Editing a minibinder against the flagellar chaperone FliS

The binder covered a largely helical surface of FliS, where leucines, valines and small residues lie among charged side chains, with a loop at one edge. This FliS, a flagellar secretion chaperone, came from an unclassified member of the Acidobacteriota. Every structure and effect on binding described here was computed, not measured.

Target sequence: MMYKRSNTYQEIAVQTSSPTKLVVMLYEGTILFLQQSISAIESNDLDRKRQAVDRAVAVIQHLQSTLDMNRGGEVAAELDKLYSYIHSKILEGSTQLQIAPLEEAIKLLTVLLSGWEEAAKGKNNTRFQRLCSPGRLPNTGRFRLHV

Starting binder, with three helices and a short tail: MSDEEFFRKFAELLRAFIEQALAEEEEEKGGKKAGRSRLLEAAERYRSLVSAHPEFLRAFIEYFIRL

A model of the two together, with the target as the first chain:
């Protein structure tokens, strides 16, 4: 069966254009796919479980690949570790048909999501972007921002 | 709060999420019930930090997450 709307998340995300809102939408999508995988396990529908897990893992891997590890310092390093941990919990739940590891992944993603949502509520950051122009970026991998 | 202090605390809280999740799992296996979840407490600190300085988190996204 063709899912013509499987690419809809990317099209909608591009149309909304805010980087912070894109991160929020990716997290929301991952949580939805994990909820779908739990439902599939409960229904003993292994094809649906595999499909939902594959989608969740794909988004986690995408989020992880978006991190600038050279410039993002300790925050990028810790977030990278957290994505690896979440990925491992997703695989644990999927391979062993256990709901608890999937629920743990959802819980952690939900905590992180709340922070991204707070960042998305911020006002236009025109003043901040002026202060953080390309000529002022850190060269050391530490975060140096003027506020 | 300086940006260096914010990002150090942000990283510490990210690390704590894994540690607190593992600690809760161990406590549940031992039959011990804590009154308030350690992960929930860390999550509240995280939300407090990022809501006080959303500009630093937004800057992290804009400069160090390549969407």
């Amino acid at each position: 069966m063709m899912y013509k709307r499987s690419n809809t998340y990317q099209e909608i995300a591009v149309q909304t254009s805010s980087p912070t809102k894109l991160v929020v939408m990716l997290y929301e999508g991952t949580i939805l796919f994990l909820q779908q995988s739990i439902s599939a396990i409960e229904s003993n529908d292994l094809d649906r479980k595999r499909q939902a897990v594959d989608r969740a893992v794909a988004v986690i891997q995408h989020l992880q690949s978006t991190l600038d590890m050279n410039r993002g310092g300790e925050v990028a390093a810790e977030l990278d570790k957290l994505y690896s941990y979440i990925h491992s919990k997703i695989l644990e739940g999927s391979t062993q048909l256990q709901i608890a590891p999937l629920e743990e992944a959802i819980k952690l993603l939900t905590v992180l999501l709340s922070g991204w949502e707070e960042a998305a509520k911020g006002k236009n950051n025109t003043r901040f972007q002026r202060l953080c122009s390309p000529g002022r970026l850190p060269n050391t991998g530490r975060f140096r921002l003027h506020v | 709060m300086s940006d260096e202090e914010f990002f150090r605390k942000f990283a510490e809280l990210l690390r704590a999420f894994i540690e607190q999740a593992l600690a809760e799992e161990e406590e549940e296996k031992g039959g011990k019930k804590a009154g308030r979840s350690r992960l929930l407490e860390a999550a509240e600190r995280y939300r407090s930090l990022v809501s006080a300085h959303p500009e630093f988190l937004r800057a992290f996204i804009e400069y160090f997450i390549r969407l």

The first mutant carried L22M, in binder helix 1, where leucine had rested against target Y85. Predicted affinity decreased sharply. Methionine still reached Y85, but distant contacts with target R144, F143 and C132 were lost. The local contact did not explain so large a drop.

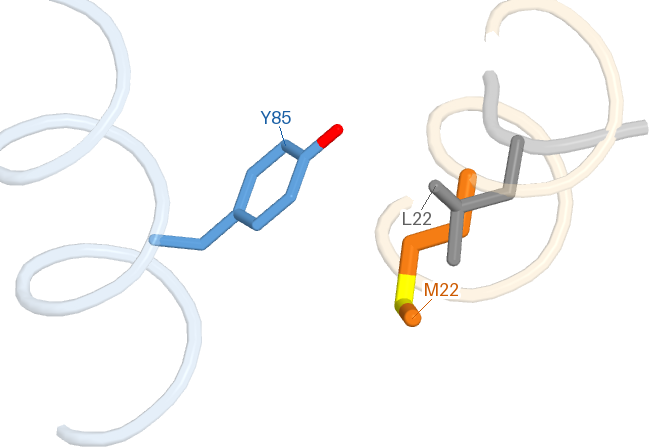
L22M beside target Y85, with the old side chain gray, the new one orange and target residues blue. In every panel, a dashed line is a polar contact in that particular model; the text counts only contacts that most of the models share.

The next mutant combined E24H, Y46E and F56V. Binder Y46, in helix 2, had covered target V111, L112 and G115 and hydrogen-bonded to the L112 backbone, while E24 and F56 only grazed the target. It ranked far below the starting design. No reliable pose emerged; a charge on that nonpolar patch was a plausible cause, though not isolated.

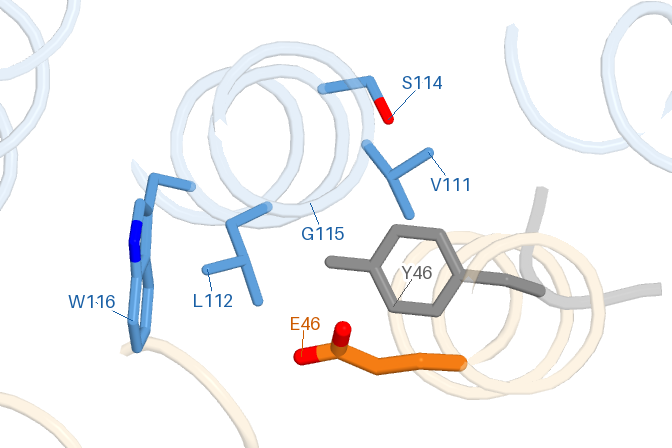
Y46E with target V111, L112, G115 and W116.

F10Y, L57F and F60L came together. Binder F10 had touched target V75; in helix 3, L57 had met G115, W116 and A119, and F60 had met V75, A76, L79 and F143. The mutant was greatly inferior by the score. Its placement was uncertain, perhaps because reshaping these hydrophobic side chains spoiled their fit.

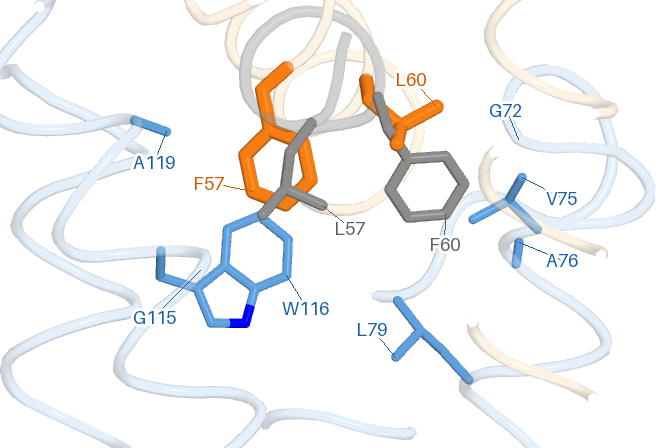
F60L and L57F with target V75, A76, L79, W116 and A119.

Helix 1 then received L14M, A21K and L22F. Binder L14 had lain against target E78 and L79, A21 had brushed Y85 and E104, and L22 had touched Y85. These edits were expected to hurt badly. M14 traded L79 for L82 and L112, and K21 reached Y85 and E104, but F22 had no stable partner. The helix may have sat less well, with no single edit clearly responsible.

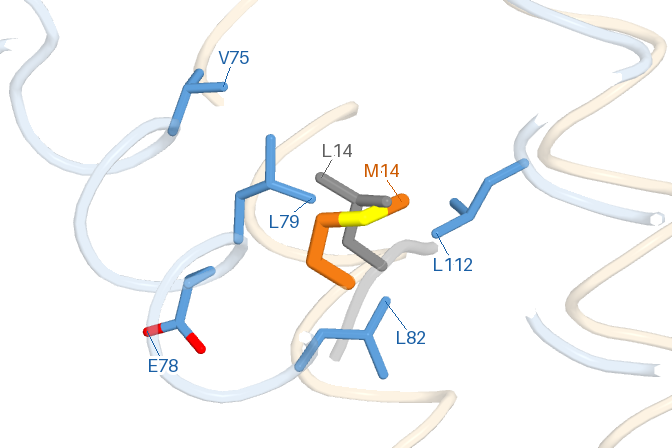
L14M among target E78, L79, L82 and L112.

In D3S, Y46D and I61A, the old binder residues had contacted target R144 and L145 (D3), the V111 patch (Y46), and P19, T20 and W116 (I61). Predicted affinity fell steeply. The complex could not be modelled with confidence, possibly because two substantial hydrophobic contacts were removed at once.

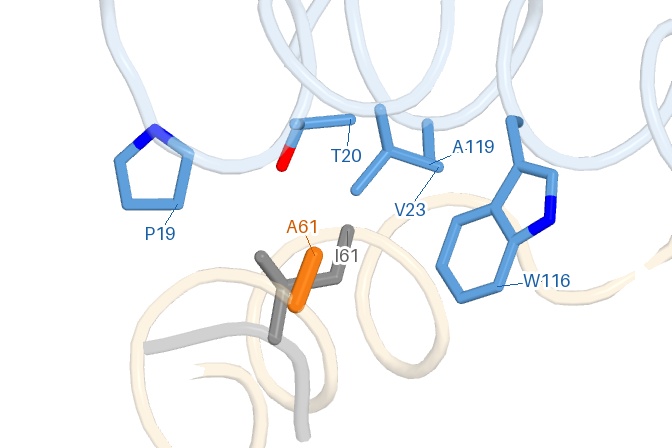
I61A with target P19, T20 and W116.

Another mutant joined F17I, Y63E and R66Y. Binder F17 had contacted target V111 and L112, Y63 had met C132 and L137, and R66, in the tail, had lain against D68 with a backbone hydrogen bond to T66. It ranked higher and became the running best. Y66 kept both contacts and added a hydrogen bond to D68, while I17 made only slight contact and E63 none that persisted. Binder I65 and L67 gained target L67 and V23, respectively. A better seated tail, with less positive charge near target R71, may have been the reason, but the edits were not separated.

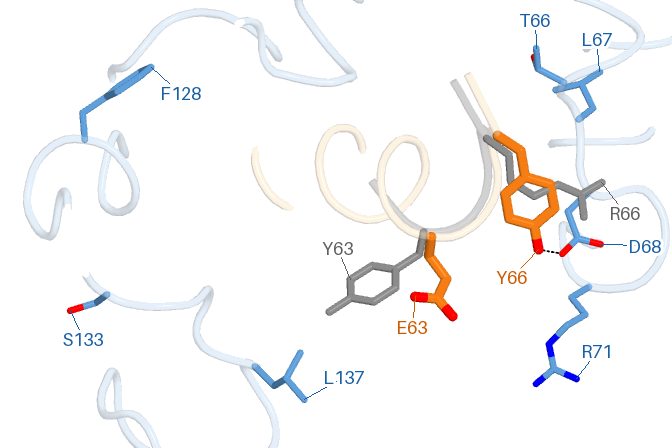
Y63E and R66Y with target T66, D68, R71 and L137.

L14R, R15Y and I61Y were tried on that design. They replaced binder L14's contact with target E78 and L79, R15's salt bridge to E78, and I61's contact with P19, T20 and W116. The score put this mutant far lower. No dependable pose was found; a partly buried arginine, the lost salt bridge or crowding at position 61 could each have contributed.

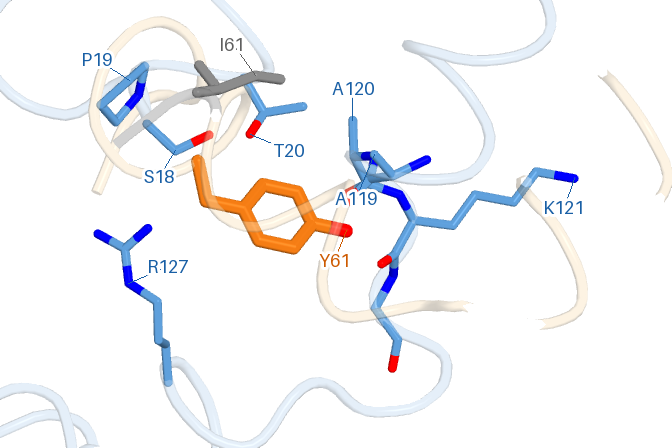
I61Y, laid onto the earlier design's pose, near target P19, T20 and A119.

F10L alone changed a helix 1 residue that had touched target V75. Predicted affinity increased, and the edit was carried forward. Leucine kept that contact, and binder S51 gained one with target E118. The smaller side chain may have let the helices settle better, although the contacts gave no clear explanation.

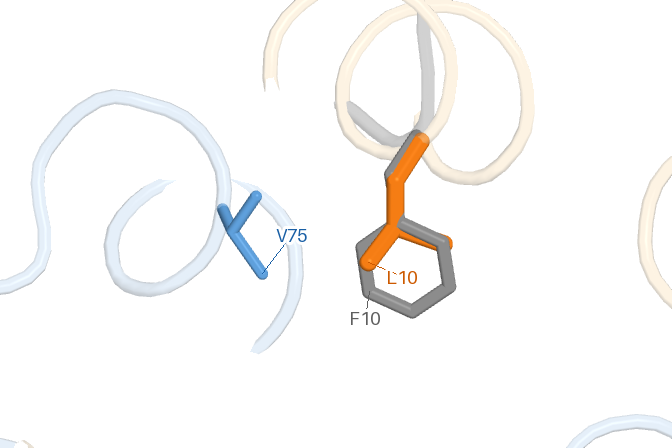
F10L beside target V75.

Next came K9E, E25D and F64Y. Binder K9 had no lasting target partner, E25 had hydrogen-bonded to target Y85 and paired with K89, and F64 had lain along D68, R71 and G72. The ranking hardly moved, and the running best stayed. D25 kept the salt bridge but lost the hydrogen bond, suggesting that bond was dispensable, while Y64 reproduced the old contacts.

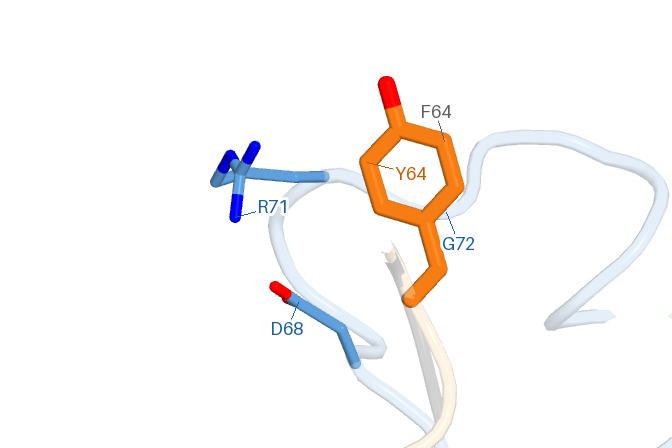
F64Y with target D68, R71 and G72.

A11Y, L14F and F60M altered binder residues facing one target helix: A11 at E74 and V75, L14 at E78 and L79, and F60 at G72, V75, A76 and L79. A large decrease in predicted affinity followed. The pose was unreliable, possibly because rings at positions 11 and 14 needed more room than this surface offered.

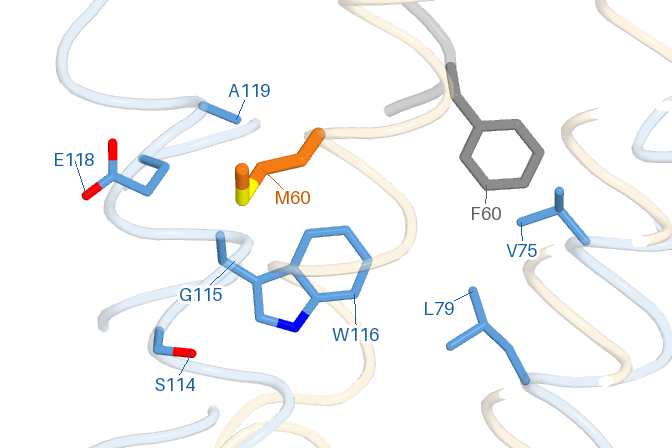
F60M, laid onto the earlier design's pose, with target V75, L79 and W116.

The following mutant held I17S, E62L and L67Y. Binder I17 had skimmed target L108 and V111, E62 had skimmed P19, and the terminal L67 had nestled against target P19, L22, V23 and T66. It was much inferior by the score. Y67 lost P19, which L62 now contacted, and the salt bridge from binder E24 to target K107 disappeared. A polar serine facing L108, or a poorer fit of the tail, might have been responsible.

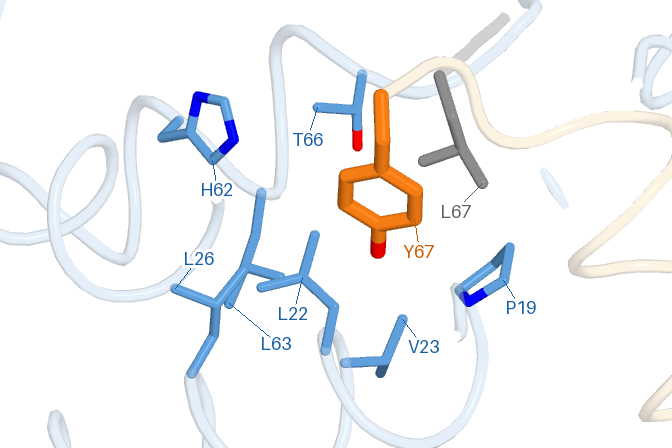
L67Y with target P19, L22, V23 and T66.

A21Y, F60D and Y66T were then combined. Binder A21 had touched target Y85 and L108, F60 had covered the V75 patch, and Y66 had hydrogen-bonded to T66, D68 and R71. The combination was expected to hurt severely. It gave no trustworthy pose, and aspartate on a nonpolar patch was a likely, though unproven, contributor.

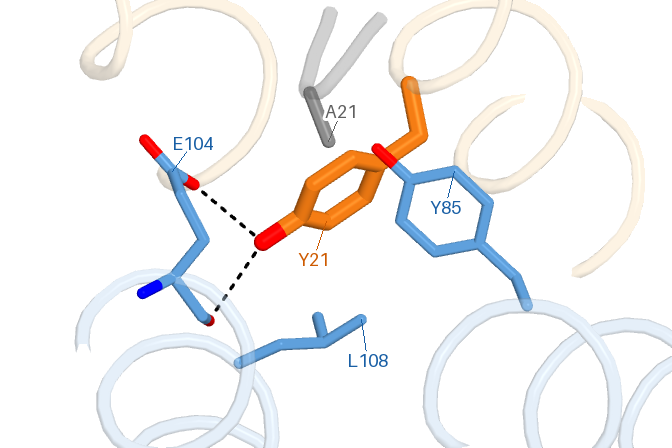
A21Y with target Y85, E104 and L108.

With A11H, F60Y and I61E, the edits fell where the binder had met target E74 and V75, the neighbouring A76 and L79, and P19, T20 and W116. This mutant ranked much lower. Its position on the target was unresolved, perhaps because each edit brought a polar group into a hydrophobic contact.

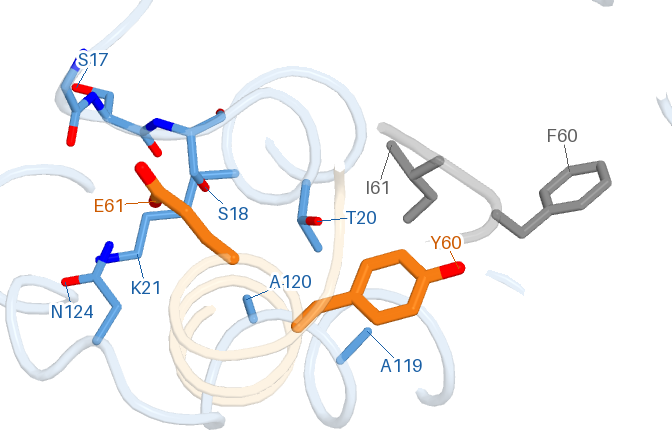
I61E and F60Y, laid onto the earlier design's pose, near target T20, K21 and A119.

A21L, L22R and E62D replaced binder residues that had contacted target Y85 and L108, Y85 alone, and, faintly, P19. Predicted affinity was essentially unchanged, and the edits were not kept. Each new residue retained the same partners. Arginine's long stem may have substituted for leucine against Y85, so position 22 did not strictly require leucine, despite the result with methionine.

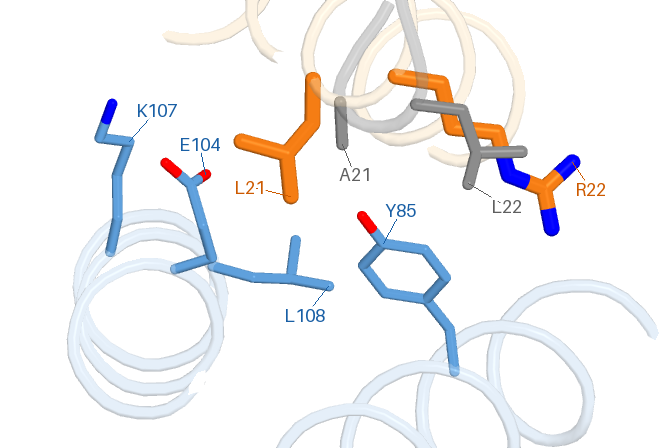
A21L and L22R with target Y85, E104 and L108.

F64Y was also tried alone, where phenylalanine had lain along target D68, R71 and G72. The score was about level, leaving the running best in place. Tyrosine kept those contacts and the backbone hydrogen bond to D68, so its hydroxyl apparently added little.

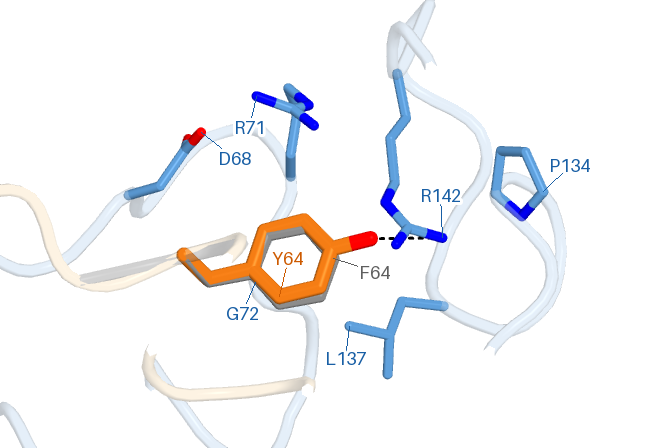
F64Y, with the old binder laid onto the new pose, beside target D68, R71 and G72.

A further mutant carried A11Y, L39Q and I65N. Binder A11 had faced target E74 and V75, L39 in helix 2 had met K107 and L108, and I65 had met target L67. Predicted affinity decreased greatly. No pose was convincing, which could reflect crowding at position 11 or the exchange of hydrophobic side chains for amides.

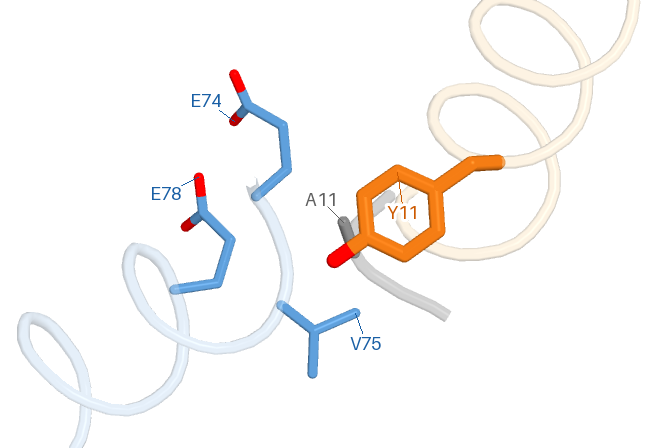
A11Y, laid onto the earlier design's pose, with target E74, V75 and E78.

E24L, P54I and F60V changed binder E24, salt-bridged to target K107, P54, which grazed E118 and A119, and F60 on the V75 patch. The mutant ranked far lower. Its docking was uncertain; valine may have been too short to replace the ring, though the lost salt bridge or proline could also have mattered.

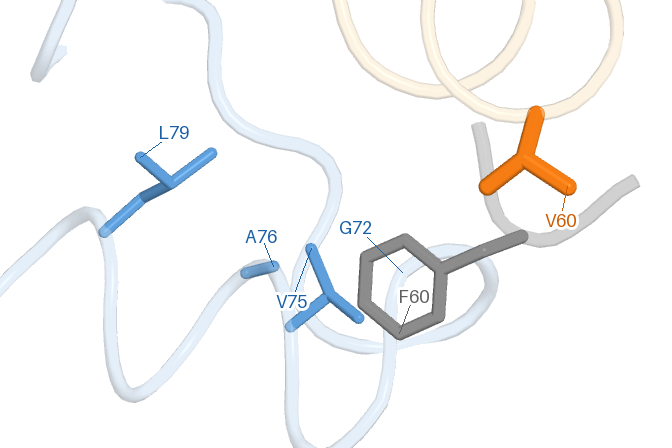
F60V with target G72, V75, A76 and L79.

F7Y, I18L and S51K were made together. Binder F7 had touched target V75, I18 had contacted K81 and L82, and S51 had hydrogen-bonded to E118. This mutant was superior by the score and became the running best. Y7 kept V75, L18 additionally reached Y85, and K51 lay against E118 without the hydrogen bond. Binder L14 also gained target L82, and R58 gained side-chain contact with A119. Fuller packing along helix 1 was a plausible reason, but no edit was tested alone.

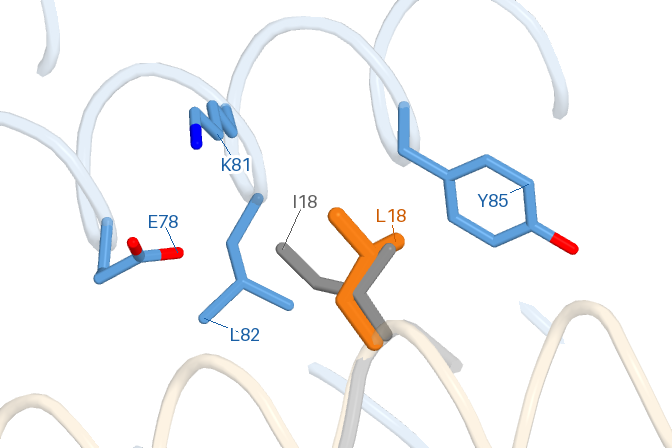
I18L with target E78, K81, L82 and Y85.

That mutant was the best overall, ranking far above the start with a confidently predicted interface. It carried F7Y, F10L, F17I, I18L, S51K, Y63E and R66Y.

Final binder: MSDEEFYRKLAELLRAILEQALAEEEEEKGGKKAGRSRLLEAAERYRSLVKAHPEFLRAFIEEFIYL

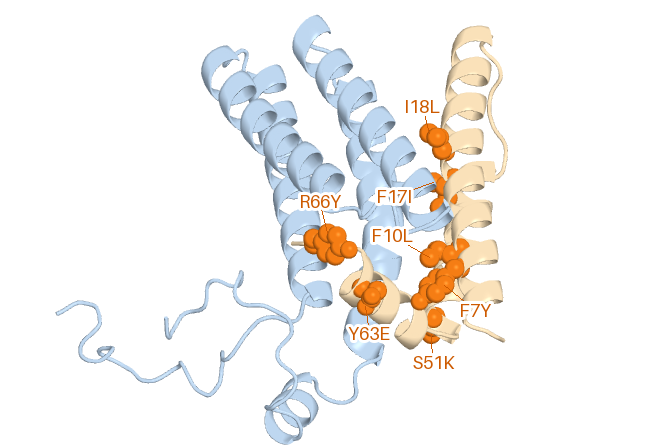
The final complex, with the target pale blue, the binder pale orange and side chains that differ from the start as orange spheres.

The predictions favored a binder with closely fitted hydrophobic side chains across this surface. In helix 1, that meant L10 and a small A11 at target V75, with L14 and L18 along L79, L82 and Y85. Binder Y46 covered target V111, L112 and G115, F60 covered G72, V75 and A76, and I61 met P19, T20 and W116. The favored tail used Y66 to hydrogen-bond with target D68 and R71, and a terminal leucine against P19 and V23. At the edges, binder E24, E25 and E63 paired with target K107, K89 and R71, and position 64 accepted phenylalanine or tyrosine.

The predictions argued against methionine at binder position 22, rings at 11, acids at 46, and replacing L14, F60 or I61. Only the first of these was tested alone, so the others remain inferences from combined edits.